# Mutating a minibinder against an EfeO-type cupredoxin-like protein

The target is an EfeO-type cupredoxin-like domain-containing protein from Pseudomonadota.

Target sequence: MTFPKILAVAFATAVLAGAAQAADLPTFQLEMADGVLKPSRIEVPAGQRIKIEVRNTGRGAVEFESVQLRKEKVLAPGAESFVVIAPLSPGEYKFFDDFHQQAQGVIVAK

Starting binder sequence: QKREIRRRIEEILAWMRRKRERFLQQGAADDGDDDDGDDGYSRRYTMLSSFRAMDAQLRENLRELRQ

Here is the predicted structure of the unmutated complex.
């Protein structure tokens, strides 16, 4: 009568273990300040969701922008925010500060 | 001091021009298939919020310039 329920519980246990992993996303810090990126190269694990926390420690506005990742986030001076990035295939993913377009960086998924 | 404030104002205005042009070229509703999970907001709502934030920054810099 309820053998499917027993199998579902076993699979649910495996899913719960994965859900616990998802609650603690790998998190990376990015500081943007008046045309400076710290760091300009961010190495991340491929194949899993990640979070990048972004802080504007400068006196002007900045914008984290990546065409490849379809992300843009504007930050006023002193603001903090974040972006969550879907699992990436191994490779390099460019980003820049649209307020200081010479400020170029890369996310490297491995 | 006032030179830096003018520079920040010019940067905001230039940013607004670029984003307005991009928005018009992409069509007003062309990002409906994209969900930005980091803040839970659509791309269109996020763009509007960004303009409001930068308008506030513009006004703050203008007030500072007049002091």
């Amino acid at each position: 009568m309820t053998f499917p329920k027993i199998l579902a519980v076993a699979f649910a246990t495996a899913v719960l273990a994965g859900a616990a992993q998802a609650a603690d996303l790998p998190t990376f810090q990015l500081e943007m300040a008046d045309g400076v990126l710290k760091p300009s190269r961010i190495e991340v694990p491929a194949g899993q969701r990640i979070k990048i926390e972004v802080r504007n420690t400068g006196r002007g506005a900045v914008e984290f922008e990546s065409v490849q990742l379809r992300k843009e986030k504007v930050l006023a001076p002193g603001a903090e925010s974040f972006v969550v990035i879907a699992p990436l295939s191994p490779g390099e993913y460019k980003f820049f500060d649209d307020f200081h377009q010479q400020a170029q960086g890369v996310i490297v998924a491995k | 001091q006032k030179r830096e404030i003018r520079r920040r104002i010019e940067e905001i205005l230039a940013w607004m021009r670029r984003k307005r042009e991009r928005f018009l070229q992409q069509g007003a509703a062309d990002d409906g298939d994209d969900d930005d999970g980091d803040d839970g907001y659509s791309r269109r709502y996020t763009m509007l919020s960004s303009f409001r934030a930068m308008d506030a920054q513009l006004r703050e810099n203008l007030r500072e310039l007049r002091q």

All structures and binding changes here come from computer prediction, not from laboratory measurement.

Candidate 1. The starting binder, our first parent, receives Arg18Pro, Arg43Ala and Ser50Met. Arg18, in helix 1, forms a salt bridge with target Asp98 and hydrogen-bonds to its backbone. In helix 2, Arg43 lies near the like-charged target Arg70, and Ser50 rests against target Val74. Computed binding goes down sharply, and no reliable pose emerges. Proline probably disrupts both the helix and the Asp98 pairing, though the other mutations may contribute.

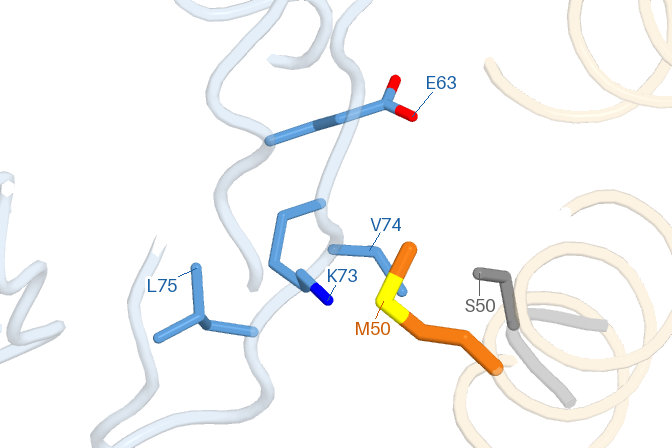
Ser50Met on the parent's pose, with the old side chain gray, the new one orange, and target Glu63, Lys73, Val74 and Leu75 blue. These views use one predicted model apiece and draw its polar contacts as dashes; the text follows the consensus of the predictions, so the two can differ.

Candidate 2. Ser50Val and Gln57Asn alter helix 2, where Ser50 meets target Val74 and Gln57 lies against target Ala76 and Pro77. The pair is predicted to diminish binding greatly, leaving the binder's placement uncertain. Branched valine may fit poorly in this helix, or the shorter asparagine may fail to reach the target loop.

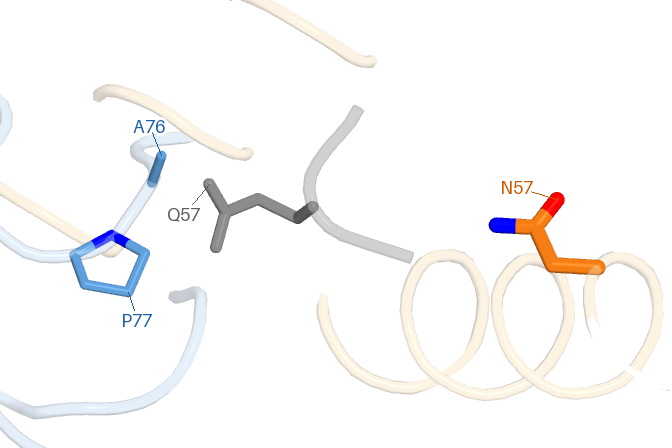
Gln57Asn on the parent's pose, beside target Ala76 and Pro77.

Candidate 3. The mutations are Arg8Val in helix 1, Asp38Leu in the loop between the helices, and Arg43Lys. Arg8 grazes target Arg59 and Gly60, Asp38 brushes target Val83 and Val84, and Arg43 sits near target Arg70. This set is computed to be strongly unfavorable. There is no dependable pose, and such marginal original contacts do not explain the loss.

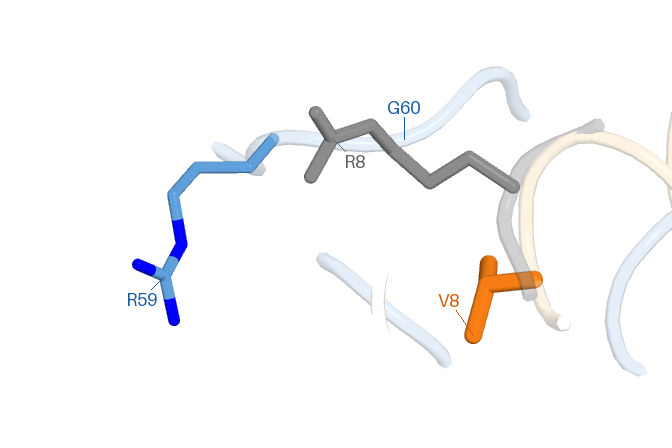
Arg8Val on the parent's pose, near target Arg59 and Gly60.

Candidate 4. Asp35Asn and Gly37Asp in the loop join Asn61Glu in helix 2. None of the old residues touches the target consistently. Computed binding goes up. Asp37 forms a salt bridge with target Lys71, while Asn35 and Glu61 lightly touch target Arg70 and Arg59, respectively. Placing acids near basic target residues plausibly helps, although no mutation is tested alone. This candidate becomes the parent.

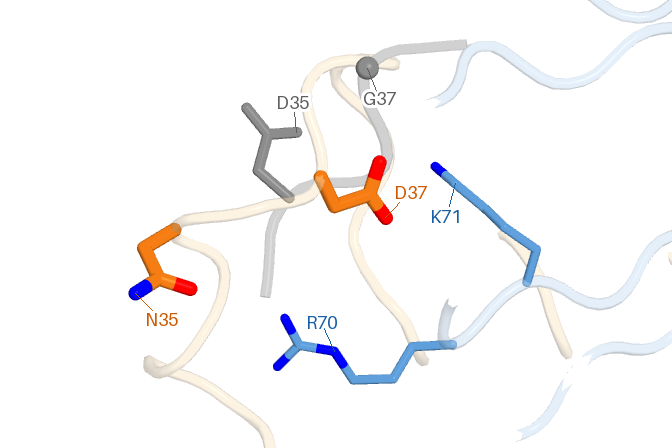
Gly37Asp and Asp35Asn in the new pose, with target Arg70 and Lys71.

Candidate 5. Trp15Met and Lys19Arg change helix 1. Trp15 hydrogen-bonds to target Glu63 and nestles against it, Val74 and Phe99, while Lys19 forms salt bridges with target Glu63, Glu65, Glu72 and Asp98. Computed binding drops steeply, with no trustworthy pose. Methionine lacks tryptophan's broad ring and hydrogen-bond donor, and arginine, though still positive, may not fit where lysine does.

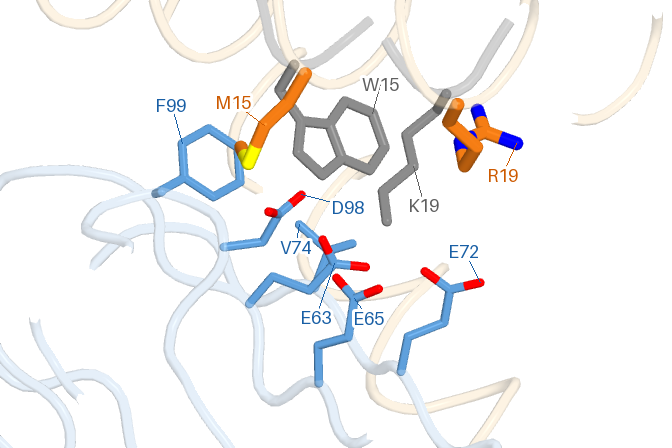
Lys19Arg and Trp15Met on the parent's pose, with target Glu63, Glu65, Glu72, Val74, Asp98 and Phe99.

Candidate 6. Arg18Pro now comes with Asp37Gln and Asp38Glu. In the parent, Arg18 pairs with target Asp98, Asp37 pairs with target Lys71, and Asp38 skims target Val84. The combination is computed to be highly unfavorable, and the binder cannot be placed reliably. Likely causes are the removal of charges that pair with the target and the strain proline puts on a helix.

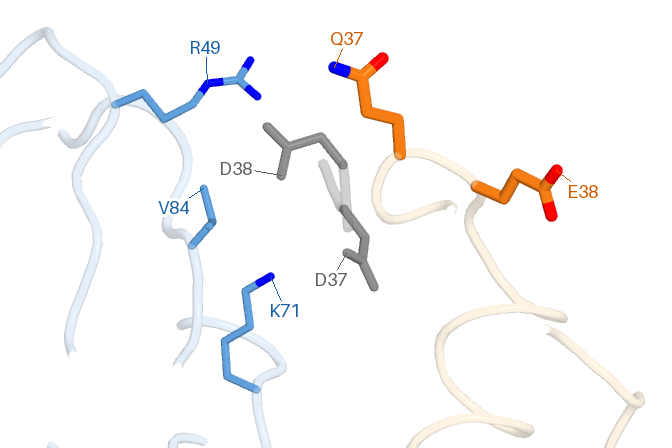
Asp38Glu and Asp37Gln on the parent's pose, with target Arg49, Lys71 and Val84.

Candidate 7. Asp38Leu is paired with Met54His. Asp38 only brushes target Val84, whereas Met54, in helix 2, sits among target Ala61, Val74, Ala76 and Phe99. These mutations are predicted to diminish binding severely, and the new contacts are uncertain. A rigid, polar histidine probably suits this nonpolar patch less than flexible methionine, but Asp38Leu was also part of the loss in candidate 3.

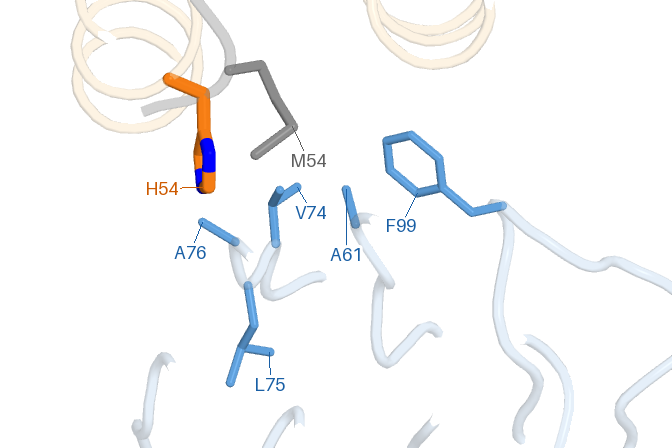
Met54His with target Ala61, Val74, Leu75, Ala76 and Phe99.

Candidate 8. This candidate carries Asp36Arg, Asp37Thr and Glu61Arg. Asp36 has no regular partner, Asp37 bridges to target Lys71, and Glu61 just reaches target Arg59. Computed binding goes far down, without a credible pose. The binder gives up acids and gains arginines near basic parts of the target, so charge repulsion is a reasonable guess.

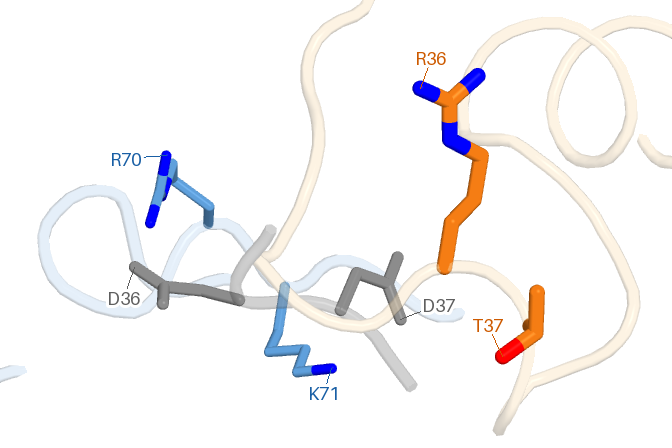
Asp37Thr and Asp36Arg on the parent's pose, near target Arg70 and Lys71.

Candidate 9. Glu11Lys and Arg18Asn in helix 1 accompany Asp38Asn. Glu11 grazes target Phe99 and His100, Arg18 holds target Asp98, and Asp38 brushes target Val84. The result is computed to be unfavorable. Lys11 gains a hydrogen bond to the backbone of target Phe99, but neither new asparagine keeps a steady contact. The added bond apparently cannot make up for losing Arg18's reach and charge.

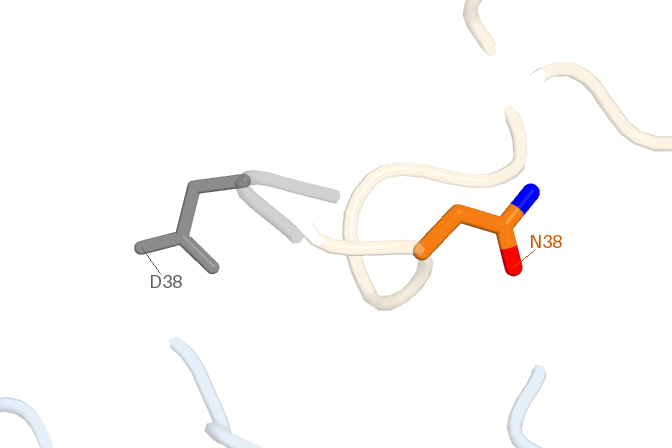
Asp38Asn in the new pose, with no target residue close enough to draw.

Candidate 10. Glu11Phe, Trp15Met and Met54Thr come together. Glu11 lies at the edge of target Phe99 and His100, while Trp15 and Met54 both press against target Val74 and Phe99. Computed binding falls heavily, and no clear pose remains. Shrinking both large side chains probably leaves this hydrophobic surface poorly covered, and the hydrogen-bond donor that Trp15 offers target Glu63 goes too.

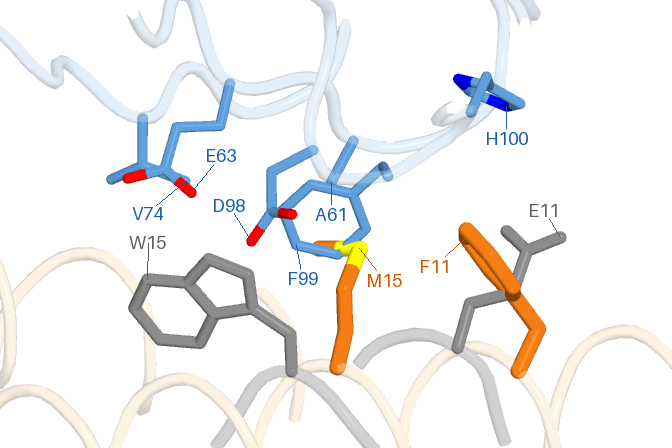
Trp15Met and Glu11Phe on the parent's pose, with target Ala61, Glu63, Val74, Asp98, Phe99 and His100.

Candidate 11. Asp34Glu and the reversion Asn35Asp change the loop, and Ser50Asn changes helix 2. Asp34 has no steady partner, Asn35 grazes target Arg70, and Ser50 rests on target Val74. The set is predicted to boost binding. Asn50 still rests on Val74 and now hydrogen-bonds to its backbone, while neither loop residue engages the target. An amide reaching the target strand is the likeliest explanation, though it is not isolated. All three mutations carry forward.

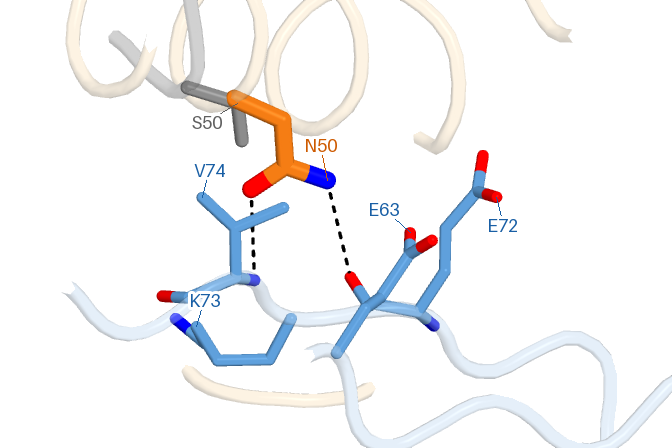
Ser50Asn with target Glu63, Glu72, Lys73 and Val74.

Candidate 12. Arg18His and Gln57Phe affect one helix each. Arg18 engages the side chain and backbone of target Asp98, and Gln57 leans on target Ala76 and Pro77. Computed binding goes down by a wide margin, leaving the pose unresolved. Histidine, shorter and mostly neutral, is probably a poor partner for Asp98, and phenylalanine may crowd the target loop.

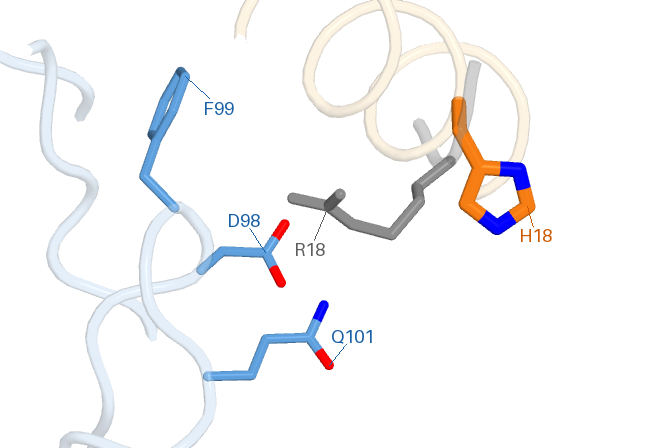
Arg18His on the parent's pose, with target Asp98, Phe99 and Gln101.

Candidate 13. Trp15Leu and Lys19Asn are combined with Met47His in helix 2. Trp15 covers target Glu63, Val74 and Phe99, Lys19 sits in the target's acidic cluster, and Met47 skims target Glu72. Together they are computed to be very unfavorable, giving no reliable complex. As in candidate 5, positions 15 and 19 change together, so the lost ring, the lost lysine or both could be responsible.

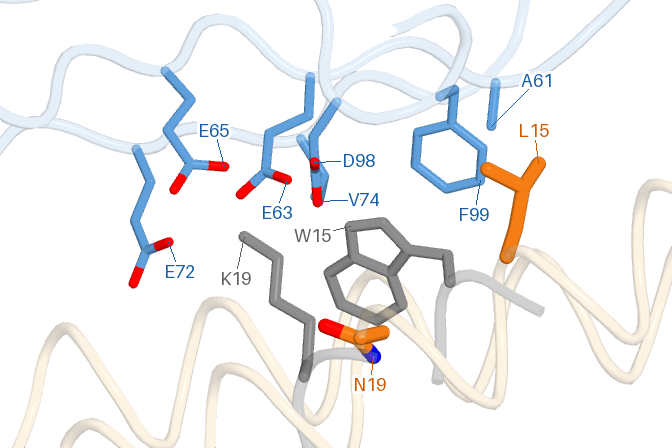
Trp15Leu and Lys19Asn on the parent's pose, with target Ala61, Glu63, Glu65, Glu72, Val74, Asp98 and Phe99.

Candidate 14. Arg44Ala and Leu48Ala shorten two helix 2 residues that have no lasting contact with the target. Computed binding goes up. Neither alanine gains a partner, and binder Arg8 stops resting against target Gly60, so the contacts do not explain the gain. Alanine's preference for helices might help indirectly. This candidate becomes the parent.

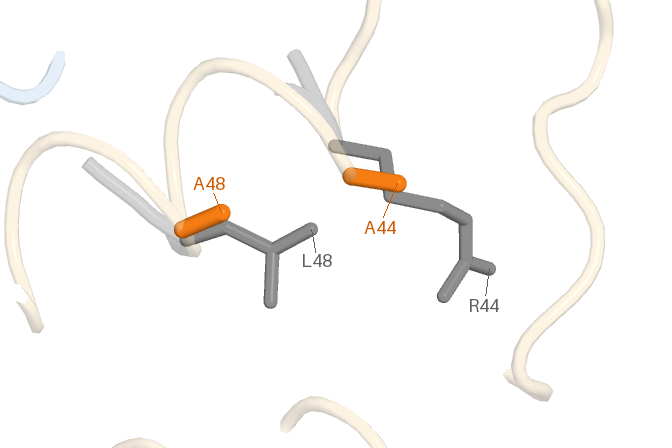
Leu48Ala and Arg44Ala, with no target residue close enough to draw.

Candidate 15. The mutations are Glu11Leu, Asp36Gly and Met47Leu. Glu11 lightly touches target Phe99, while Asp36 and Met47 have no steady contacts in this parent. The trio is predicted to diminish binding greatly. No dependable pose results, and the parent's contacts offer no clear reason.

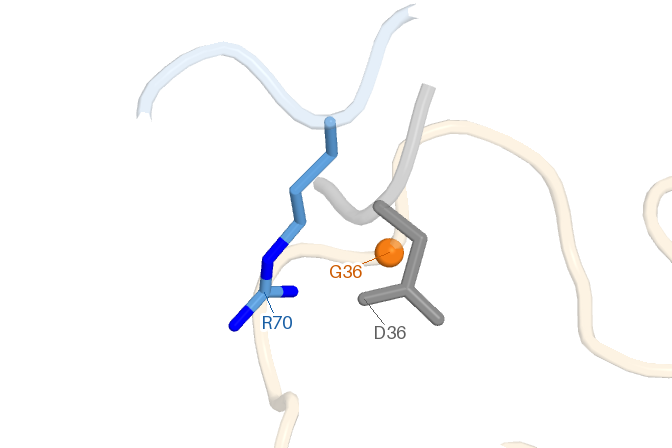
Asp36Gly on the parent's pose, near target Arg70.

Candidate 16. Arg17Ala in helix 1 joins Gly32Pro and Asp38Thr in the loop. Arg17 and Gly32 lack regular partners, but Asp38 now lies against target Ile85 and Ala86 and hydrogen-bonds to the latter's backbone. Computed binding is essentially unchanged. Thr38 only grazes target Phe82 and Val84, while binder Arg8 regains target Gly60. The Asp38 contacts therefore seem dispensable, or their loss is offset. The parent is kept.

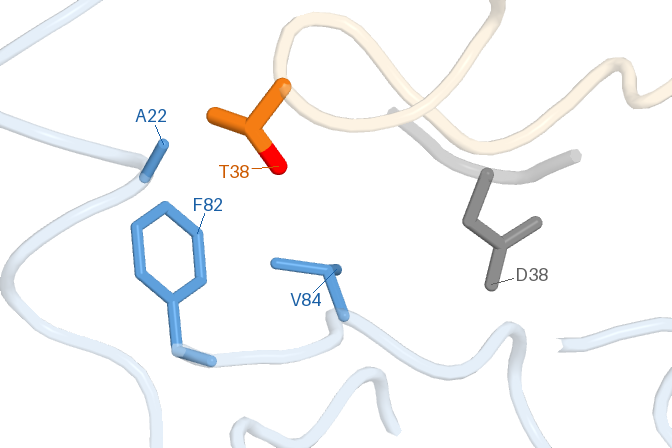
Asp38Thr in the new pose, with target Ala22, Phe82 and Val84.

Candidate 17. Glu11Leu and Asp36Gly return without Met47Leu. As before, Glu11 brushes target Phe99 and Asp36 has no consistent partner. The pair is computed to be strongly unfavorable, again with an uncertain pose. Met47Leu is thus not needed for the kind of loss seen in candidate 15, although the contacts still do not account for it.

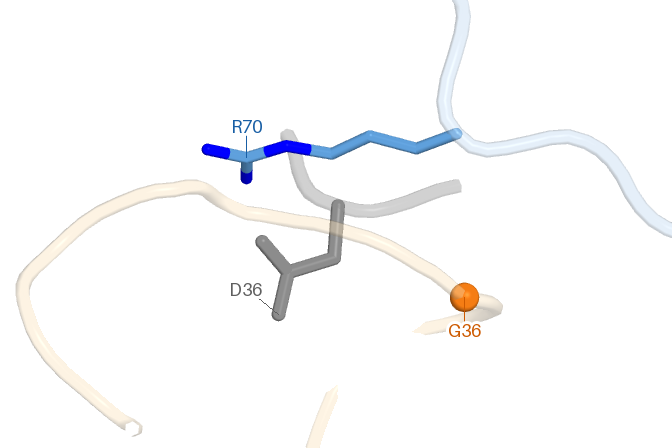
Asp36Gly overlaid on the parent's pose, beside target Arg70.

Candidate 18. Glu11Leu and Asp36Gly now come with Glu60Ile in helix 2. Glu11 grazes target Phe99, and neither Asp36 nor Glu60 has a steady contact. Computed binding stays about level with the parent's. Leu11 and Gly36 lightly touch target Phe99 and Ala86, respectively, while binder Arg8 gains target Gly60 and binder Gln57 loses target Ala76. Ile60 makes no stable contact, so why it offsets the pair is unclear, which argues for reading candidates 15 and 17 cautiously. The parent stays.

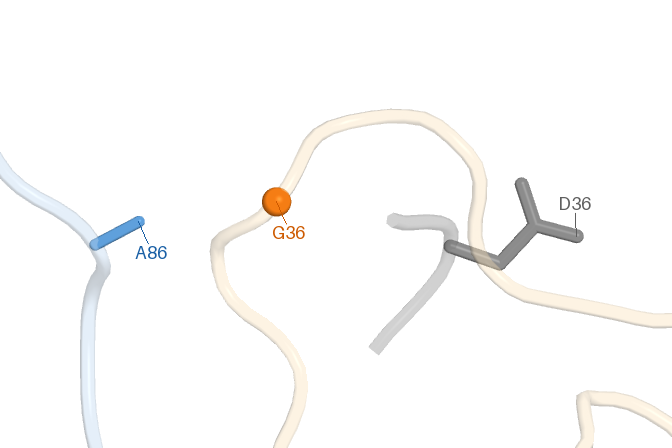
Asp36Gly in the new pose, near target Ala86.

Candidate 19. Arg22Glu in helix 1 is paired with Asp36Gly. Arg22 forms salt bridges with target Glu65 and Glu72, and Asp36 has no regular partner. Computed binding goes down sharply, and the binder finds no convincing placement. A glutamate facing these acids probably turns attraction into repulsion, though Asp36Gly may contribute.

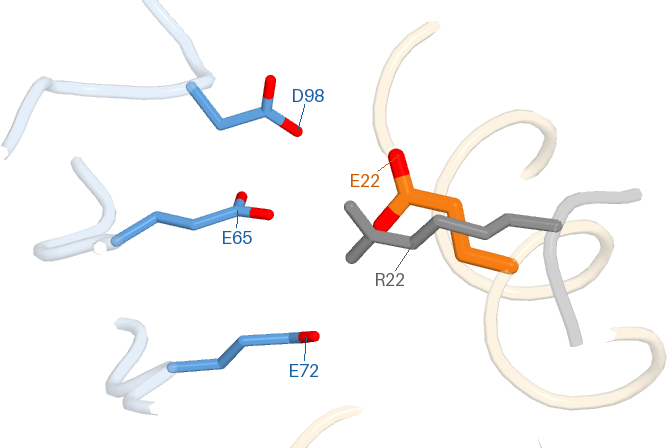
Arg22Glu on the parent's pose, with target Glu65, Glu72 and Asp98.

The best design overall is candidate 14, whose computed binding is far above that of the starting binder. It carries Asp34Glu, Gly37Asp, Arg44Ala, Leu48Ala, Ser50Asn and Asn61Glu, with position 35 back to its original aspartate.

Final binder sequence: QKREIRRRIEEILAWMRRKRERFLQQGAADDGDEDDDDDGYSRAYTMASNFRAMDAQLREELRELRQ

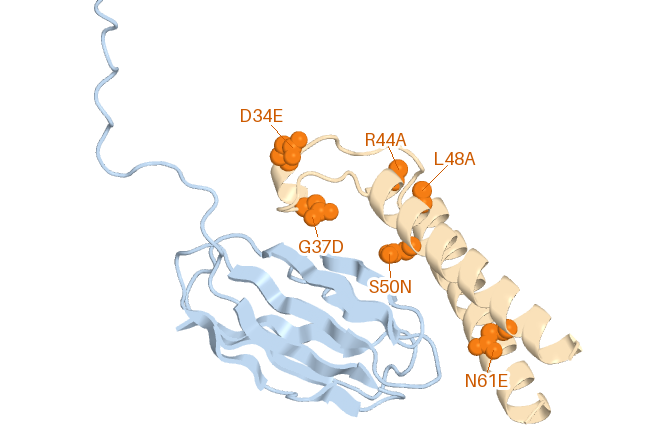
The whole final complex, with the target pale blue, the binder pale orange and side chains that differ from the start as orange spheres.

Against this target, the predictions favor positive side chains on helix 1 facing the acidic cluster of target Glu63, Glu65, Glu72 and Asp98. Binder Lys19 reaches the whole cluster, flanked by Arg18 and Arg22. Next to it, the nonpolar surface around target Val74 and Phe99 suits large hydrophobic residues, namely binder Met54 and Trp15, which also donates a hydrogen bond to target Glu63.

On helix 2, the predictions also favor a small amide at position 50, where the final design's asparagine hydrogen-bonds to the backbone of target Glu72 and Val74, and keeping Gln57 against target Ala76 and Pro77. Alanines at binder positions 44 and 48 are favored as a pair, without direct contacts. Acids at binder positions 37 and 61 accompany a predicted gain, although the salt bridge to target Lys71 is not among the final contacts.

The changes to avoid, as far as the predictions go, are proline or shorter neutral residues at binder position 18, charge reversal at 22, smaller or more polar residues at 15 and 54, and added arginines near the target's basic residues. Every candidate carries several mutations, so these preferences for single positions remain inferences.